Engineer: The target is a stress-response A/B barrel domain-containing protein from Naegleria, possibly just one domain of it.

Target sequence: MSKKVDHVVFFKLREVSEEKEKELMEELNALPSKIEGVQTLTFGRNITPERAKGYNYALRATFDSREIIQKYAIHPDHVKVATKLKELFEAPPICLDWEY

Starting nanobody: QVQLVESGGGLVQAGGSLRLSCAASGRIFSVPLFGWFRQAPGKERDIVAAIRANDGKTYYADSVKGRFTISRDNAKNTVYLQMNSLKPEDTAVYYCNAVRPKSEGGGIDFSWGQGTQVTVSS

Co-folded model of the target and the binder:
Amino acid sequence: MSKKVDHVVFFKLREVSEEKEKELMEELNALPSKIEGVQTLTFGRNITPERAKGYNYALRATFDSREIIQKYAIHPDHVKVATKLKELFEAPPICLDWEY
Amino acid sequence: QVQLVESGGGLVQAGGSLRLSCAASGRIFSVPLFGWFRQAPGKERDIVAAIRANDGKTYYADSVKGRFTISRDNAKNTVYLQMNSLKPEDTAVYYCNAVRPKSEGGGIDFSWGQGTQVTVSS
Repeated sequence: MSKKVDHVVFFKLREVSEEKEKELMEELNALPSKIEGVQTLTFGRNITPERAKGYNYALRATFDSREIIQKYAIHPDHVKVATKLKELFEAPPICLDWEY
Repeated sequence: QVQLVESGGGLVQAGGSLRLSCAASGRIFSVPLFGWFRQAPGKERDIVAAIRANDGKTYYADSVKGRFTISRDNAKNTVYLQMNSLKPEDTAVYYCNAVRPKSEGGGIDFSWGQGTQVTVSS
């Protein structure tokens, strides 16, 4: 049985309307049902900003295996929402992937 | 380094057809996904269709399924978007896109063309 992967991304995004935030959350939360090998995904606004250095959103996903990292990255449904997020970046995101 | 040049846009009446072309050059053999995006005035750039390089599997936005077809000619290094049954809401600048994983730190890189205008009149 292959090791699973936790995928974590911290974002520094410019402020958006509540409607835009809801749209992004809905789109991201739908990815596990659209992309084979993505078990879970959560995306949320940071509630403890004091030590976050301006990073205000985070995403955590669980993948079935290491091979899913690249499949997820280039999957058209991910590419769709990644394009929207990229327009909002105020700094490069911080991304970590680890096996367990 | 991937260079993308779109062509084939123009003015067409509703119900008509257009075929967009995207000539690709540079380091194209390692690109896993090519796509077409569009951006209407006042709207975000959004994906329309994509084609996976290794097996030719296609993806379409719901708004264009059954009307648009993405295809690729490897010999000419060209990606096409056949657009049939065009509607006024298809009016947008259409962009060709090459999508590859970043070489470092995860994530994705986009290479974009300059765009081609499609205007559908009623």

How does the nanobody sit?

Analyst: Every structure and binding outcome here is a prediction, with no measured affinity behind it. Numbering is sequential along each chain, not by an antibody scheme.

The nanobody lies against a mostly helical surface. Binder L33, I47, A50 and Y59 gather around target P76, while binder P32 and P101 touch target I74. Binder F37, V99, I108 and F110 cover target V79. In the binder's framework, E44 and D46 form salt bridges with target K20 and K80, respectively. This is our initial working design.

Engineer: The first step is G107T in CDR3, where the glycine only grazes target A73. What happens?

Analyst: It is predicted to diminish binding sharply, and no reliable pose emerges. So faint a contact does not explain that. The loop may need glycine's flexibility or small size.

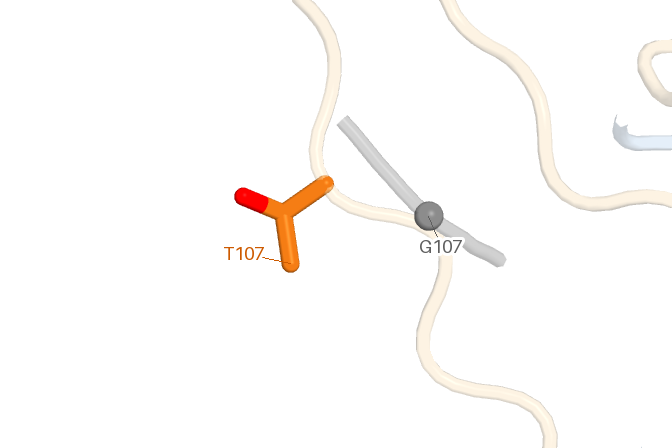
G107T overlaid on the earlier pose, with no target residue near enough to draw; close-ups show old side chains in gray, new ones in orange and target residues in blue. Throughout, dashed lines are the polar contacts of just the one model drawn; the text follows the consensus of the predictions, so the two can differ.

Engineer: What about A50S in CDR2? The alanine rests against target P76.

Analyst: Predicted binding is reduced, and the placement becomes uncertain. A hydroxyl probably suits the nonpolar proline ring less well than a plain methyl does.

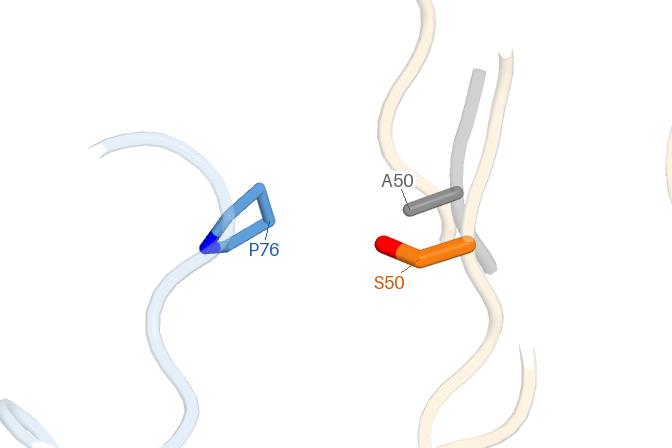
A50S with target P76.

Engineer: Y59, also in CDR2, leans on target P76 too. How does Y59K fare?

Analyst: A large predicted loss, with no dependable pose. A flexible, charged lysine is probably a poor substitute for a broad ring against proline.

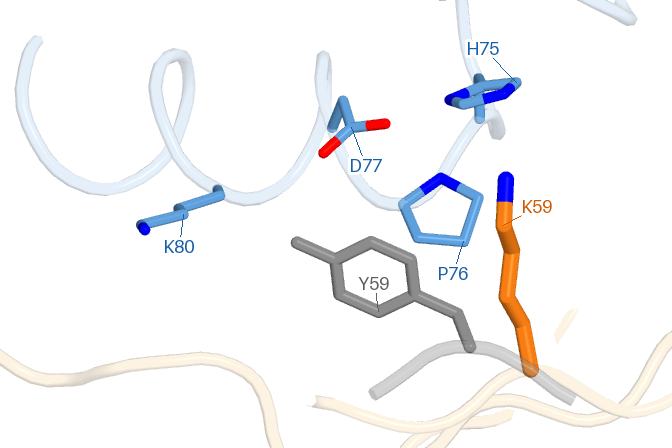
Y59K with target H75, P76, D77 and K80.

Engineer: Take Y59Q/G105T. The tyrosine sits on target P76, and the CDR3 glycine brushes target C95.

Analyst: The pair is expected to reduce affinity. Q59 still meets target P76 and hydrogen-bonds to target D77, while T105 settles against target C95. Those contacts may not make up for losing the ring or stiffening the loop, but the two swaps cannot be separated.

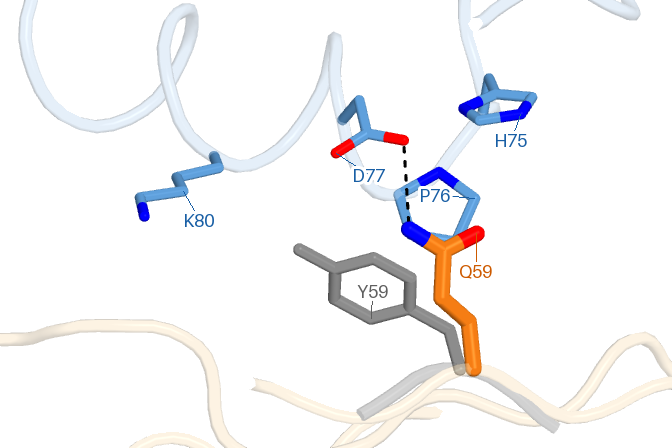
Y59Q with target H75, P76, D77 and K80.

Engineer: And Y59M/G107L, replacing the ring on target P76 and the glycine near target A73?

Analyst: That is predicted to be severely damaging, and the complex has no trustworthy arrangement. Both positions have already proved sensitive on their own, so either swap could be responsible.

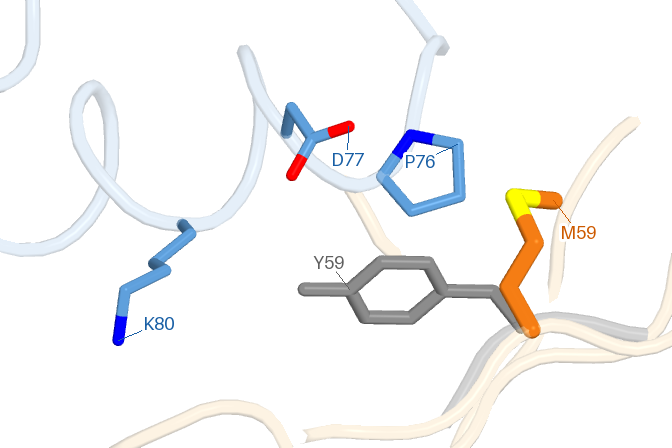
Y59M overlaid on the earlier pose, with target P76, D77 and K80.

Engineer: I108 in CDR3 lies against target A73 and V79. What does I108R do?

Analyst: Predicted binding is greatly reduced, with no convincing pose. Alanine and valine offer nothing to pair with a charge, so arginine likely pays to shed its water and gets little back.

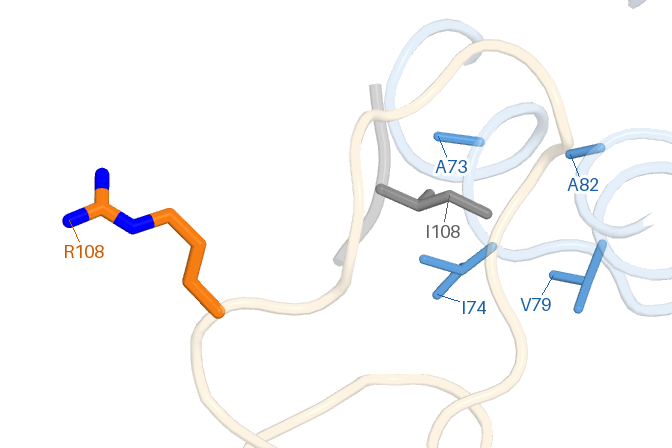
I108R overlaid on the earlier pose, with target A73, I74, V79 and A82.

Engineer: Next is V99L/G107Y in CDR3. The valine contacts target V79, and the glycine skims target A73.

Analyst: These are expected to reduce affinity steeply, and the pose is unresolved. Both add bulk, so crowding is plausible. Every variant so far that replaces G107 fares badly, which leaves the effect of V99L unknown.

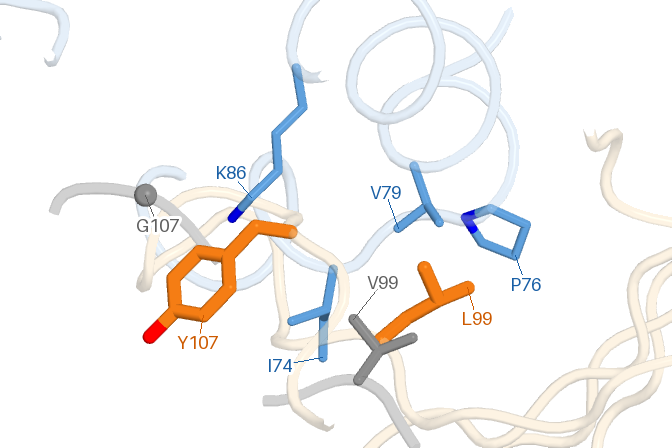
V99L/G107Y overlaid on the earlier pose, with target I74, P76, V79 and K86.

Engineer: How about R52Y/F110L? R52 in CDR2 has no lasting target contact, while F110 in CDR3 touches target V79, T83 and K86.

Analyst: A large predicted gain, and this becomes the working design. Y52 joins the cluster on target P76, and L110 rests on target T83. Binder Y59 now also presses on target D77, and binder V99 reaches target I74. The new ring may complete the enclosure of the proline, and the smaller leucine may let the surfaces settle together. This step cannot apportion the credit.

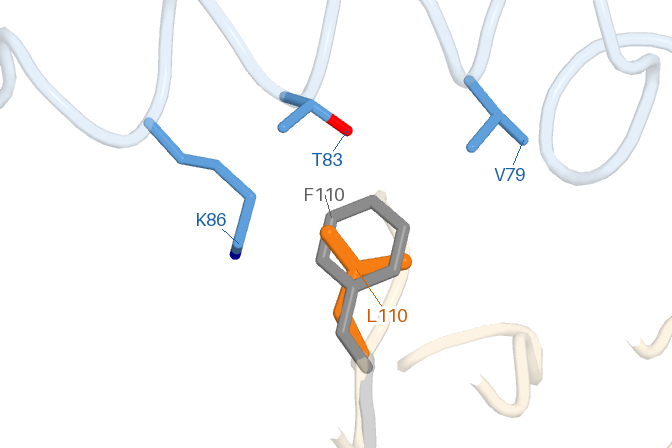
F110L with target V79, T83 and K86.

Engineer: From there, consider G105L/L110H. G105 now grazes target I69, and L110 sits on target T83.

Analyst: The combination is predicted to diminish binding. L105 does pack against target I69, but H110 only skims target V79, T83 and K86, and the backbone of binder I108 loses a hydrogen bond to target K86. The more polar histidine may seat poorly, or losing the glycine may shift the loop.

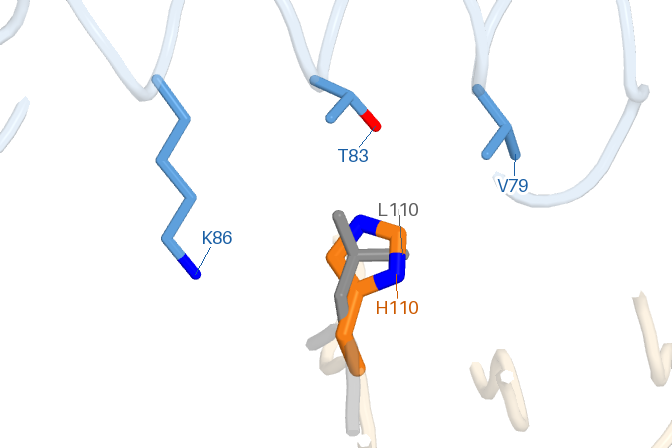
L110H with target V79, T83 and K86.

Engineer: What of I108L? The isoleucine contacts target A73, V79 and A82, besides that backbone bond to target K86.

Analyst: Predicted binding is essentially unchanged, so the working design keeps I108. Leucine touches target A73, I74, H78 and V79, without the backbone bond. One nonpolar fit seems to be traded for a comparable one.

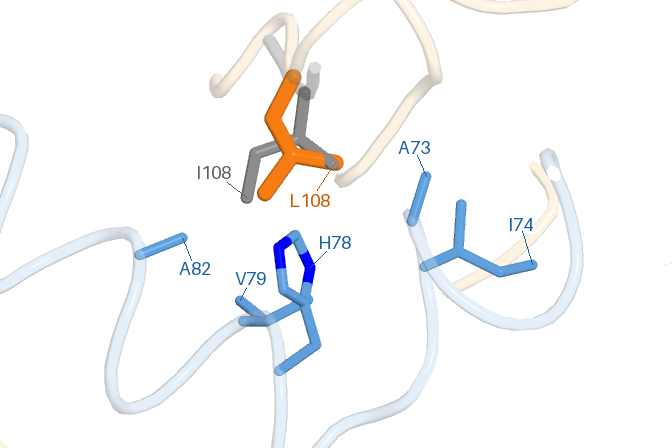
I108L with target A73, I74, H78, V79 and A82.

Engineer: Then L33F/R100H. L33 in CDR1 lies on target P76, and R100 in CDR3 has just a glancing contact with target I74.

Analyst: This pair is predicted to be highly damaging. F33 reaches target I74 and P76, while H100 makes no stable contact. Binder A50 comes away from target P76, and binder F37 from target V79. Binder E44 exchanges packing against target K84 for a salt bridge to it. The larger ring may pry its neighbours off the target, though R100H could contribute.

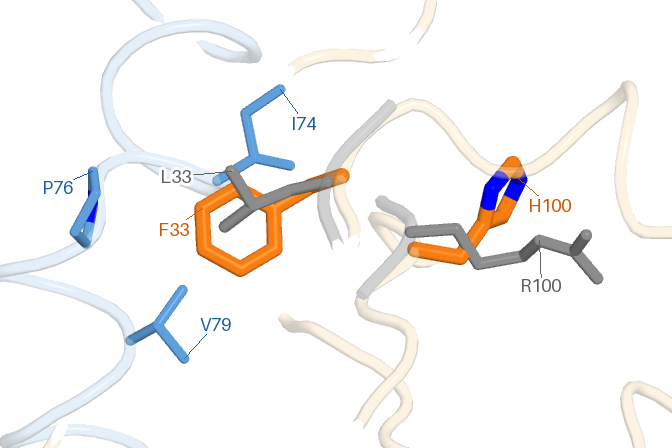
L33F/R100H with target I74, P76 and V79.

Engineer: What happens with Y52W/Y59V? Both tyrosines touch target P76, and Y59 also packs against and hydrogen-bonds to target D77.

Analyst: Predicted binding is drastically reduced, and no credible pose remains. Valine lacks tyrosine's reach and hydroxyl, and tryptophan may be too large, but neither is tested alone.

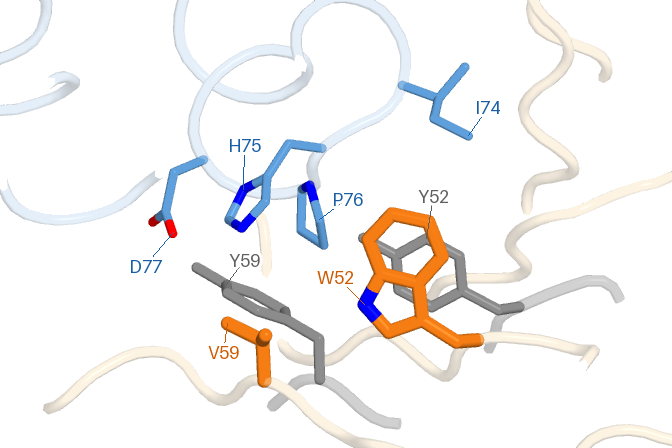
Y52W/Y59V with target I74, H75, P76 and D77.

Engineer: Now Y52R/P101L. Y52 rests on target P76, and P101 in CDR3 on target Q70 and I74.

Analyst: Together they are predicted to be tolerated, with no real change, and the working design stands. R52 finds no steady partner, L101 keeps the proline's partners, and binder V99 loses target I74. Either both swaps matter little or their effects cancel.

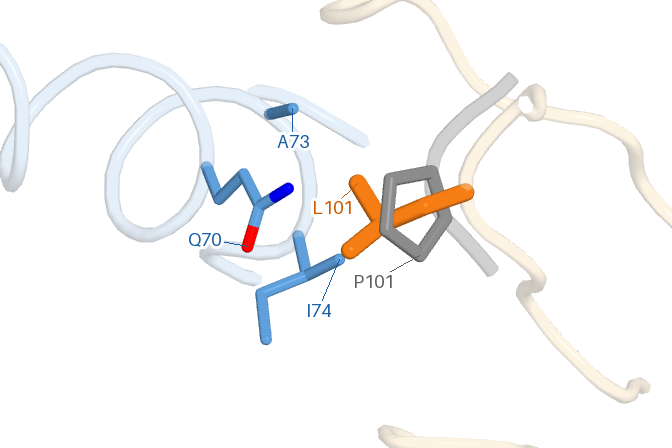
P101L with target Q70, A73 and I74.

Engineer: And G105V/I108V? The glycine brushes target I69. The isoleucine covers target A73, V79 and A82, with its backbone bonded to target K86.

Analyst: That gives a heavy predicted loss. V108 retains only target A73, and V105 faintly touches target C95 and D97 instead of I69. The loop appears to shift, perhaps because a branched residue restricts the backbone at 105, although the shorter side chain at 108 could matter too.

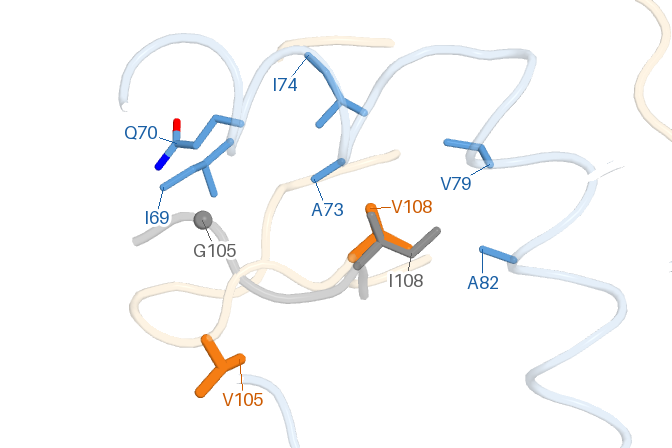
G105V/I108V with target I69, Q70, A73, I74, V79 and A82.

Engineer: What does Y52K do alone, replacing that ring on target P76?

Analyst: It is expected to reduce affinity substantially. K52 holds no lasting contact, and binder Y59 loses both its packing and its hydrogen bond with target D77. This suggests that Y52 helps position Y59 as well as covering the proline.

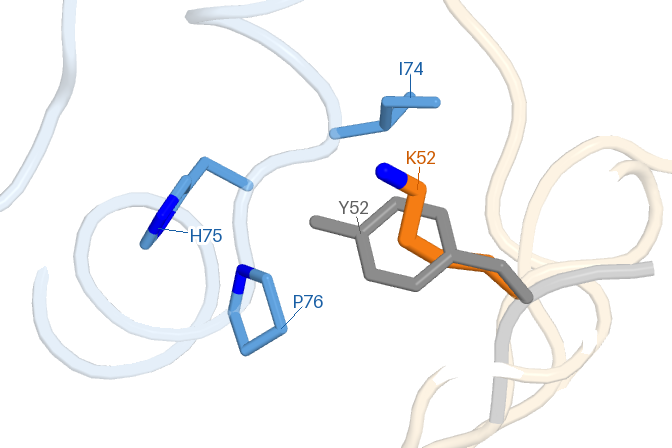
Y52K with target I74, H75 and P76.

Engineer: How does I108V fare by itself, given the isoleucine's contacts with target A73, V79, A82 and K86?

Analyst: It is predicted to be tolerated, with binding about level, and I108 stays. Valine keeps target A73 and the backbone bond to target K86. The loss with G105V/I108V therefore likely comes from G105V, alone or in combination.

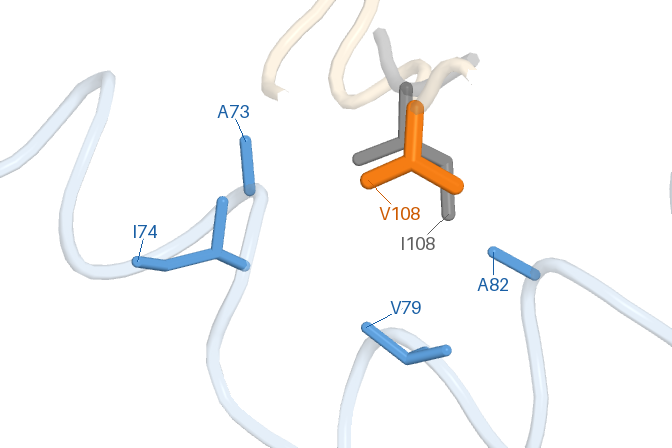
I108V with target A73, I74, V79 and A82.

Engineer: Take Y59I/G105L. Y59 engages target P76 and D77, and G105 lightly touches target I69.

Analyst: They are predicted to diminish binding severely, leaving the pose undetermined. Isoleucine cannot supply the hydrogen bond to target D77, and leucine may constrain the loop. Both positions also feature in earlier losses, so the blame is unclear.

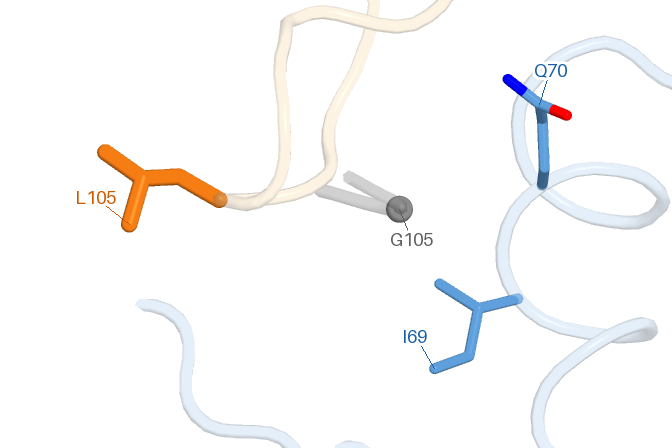
G105L overlaid on the earlier pose, with target I69 and Q70.

Engineer: What about P101L alone? The proline sits against target Q70 and I74.

Analyst: Predicted binding is improved, and the swap enters the working design. L101 has the same partners, so the contacts do not explain the gain. Leucine may fill the space better or free the backbone. In hindsight, its benefit probably offsets a cost of Y52R in the earlier pair.

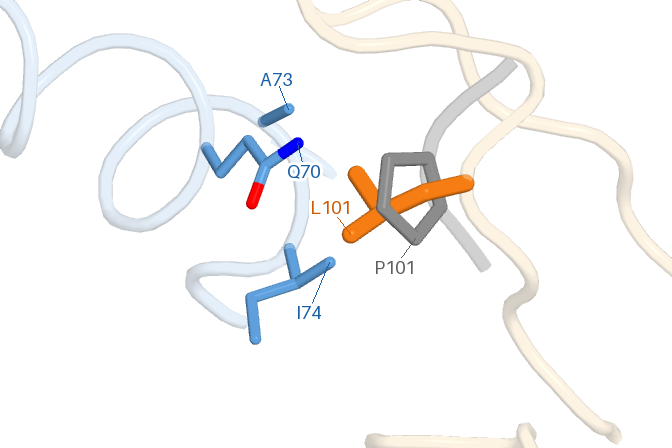
P101L with target Q70, A73 and I74.

Engineer: Which design comes out best overall?

Analyst: The one carrying R52Y/P101L/F110L. It has a confidently modelled interface and is predicted to bind far better than the starting nanobody.

Its sequence: QVQLVESGGGLVQAGGSLRLSCAASGRIFSVPLFGWFRQAPGKERDIVAAIYANDGKTYYADSVKGRFTISRDNAKNTVYLQMNSLKPEDTAVYYCNAVRLKSEGGGIDLSWGQGTQVTVSS

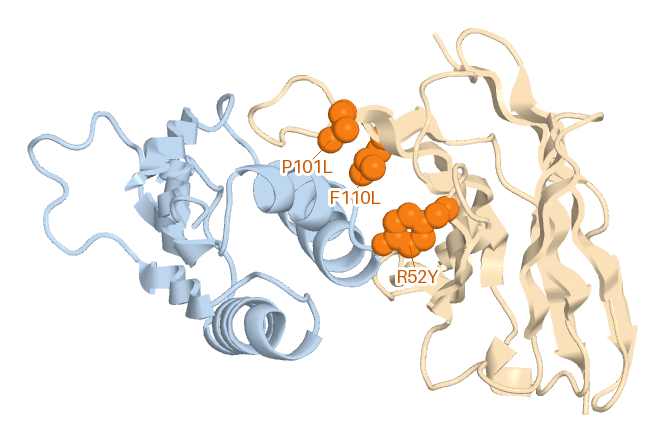
The whole final complex, with the target pale blue, the binder pale orange and side chains that differ from the start as orange spheres.

Engineer: So what does this target want from a binder?

Analyst: The predictions favor close, largely nonpolar packing around target I74, P76 and V79. Target P76 is enclosed by binder L33, I47, A50, Y52 and Y59. Small, nonpolar alanine is favored at 50 and tyrosine at both 52 and 59, with Y59 also hydrogen-bonding to target D77.

In the binder's CDR3, leucine is favored at 101, against target Q70 and I74. Position 108 accepts isoleucine, leucine or valine beside target A73. L110 on target T83 belongs to the best design, though its own contribution is never isolated. Binder F37 covers target V79 and T83, and the acidic E44 and D46 pair with target lysines, but no step tests those positions.

The predictions argue against positive charges at binder 52, 59 and 108, and against a hydroxyl at 50. They favor keeping G107 and, on evidence from paired swaps only, G105 and L33.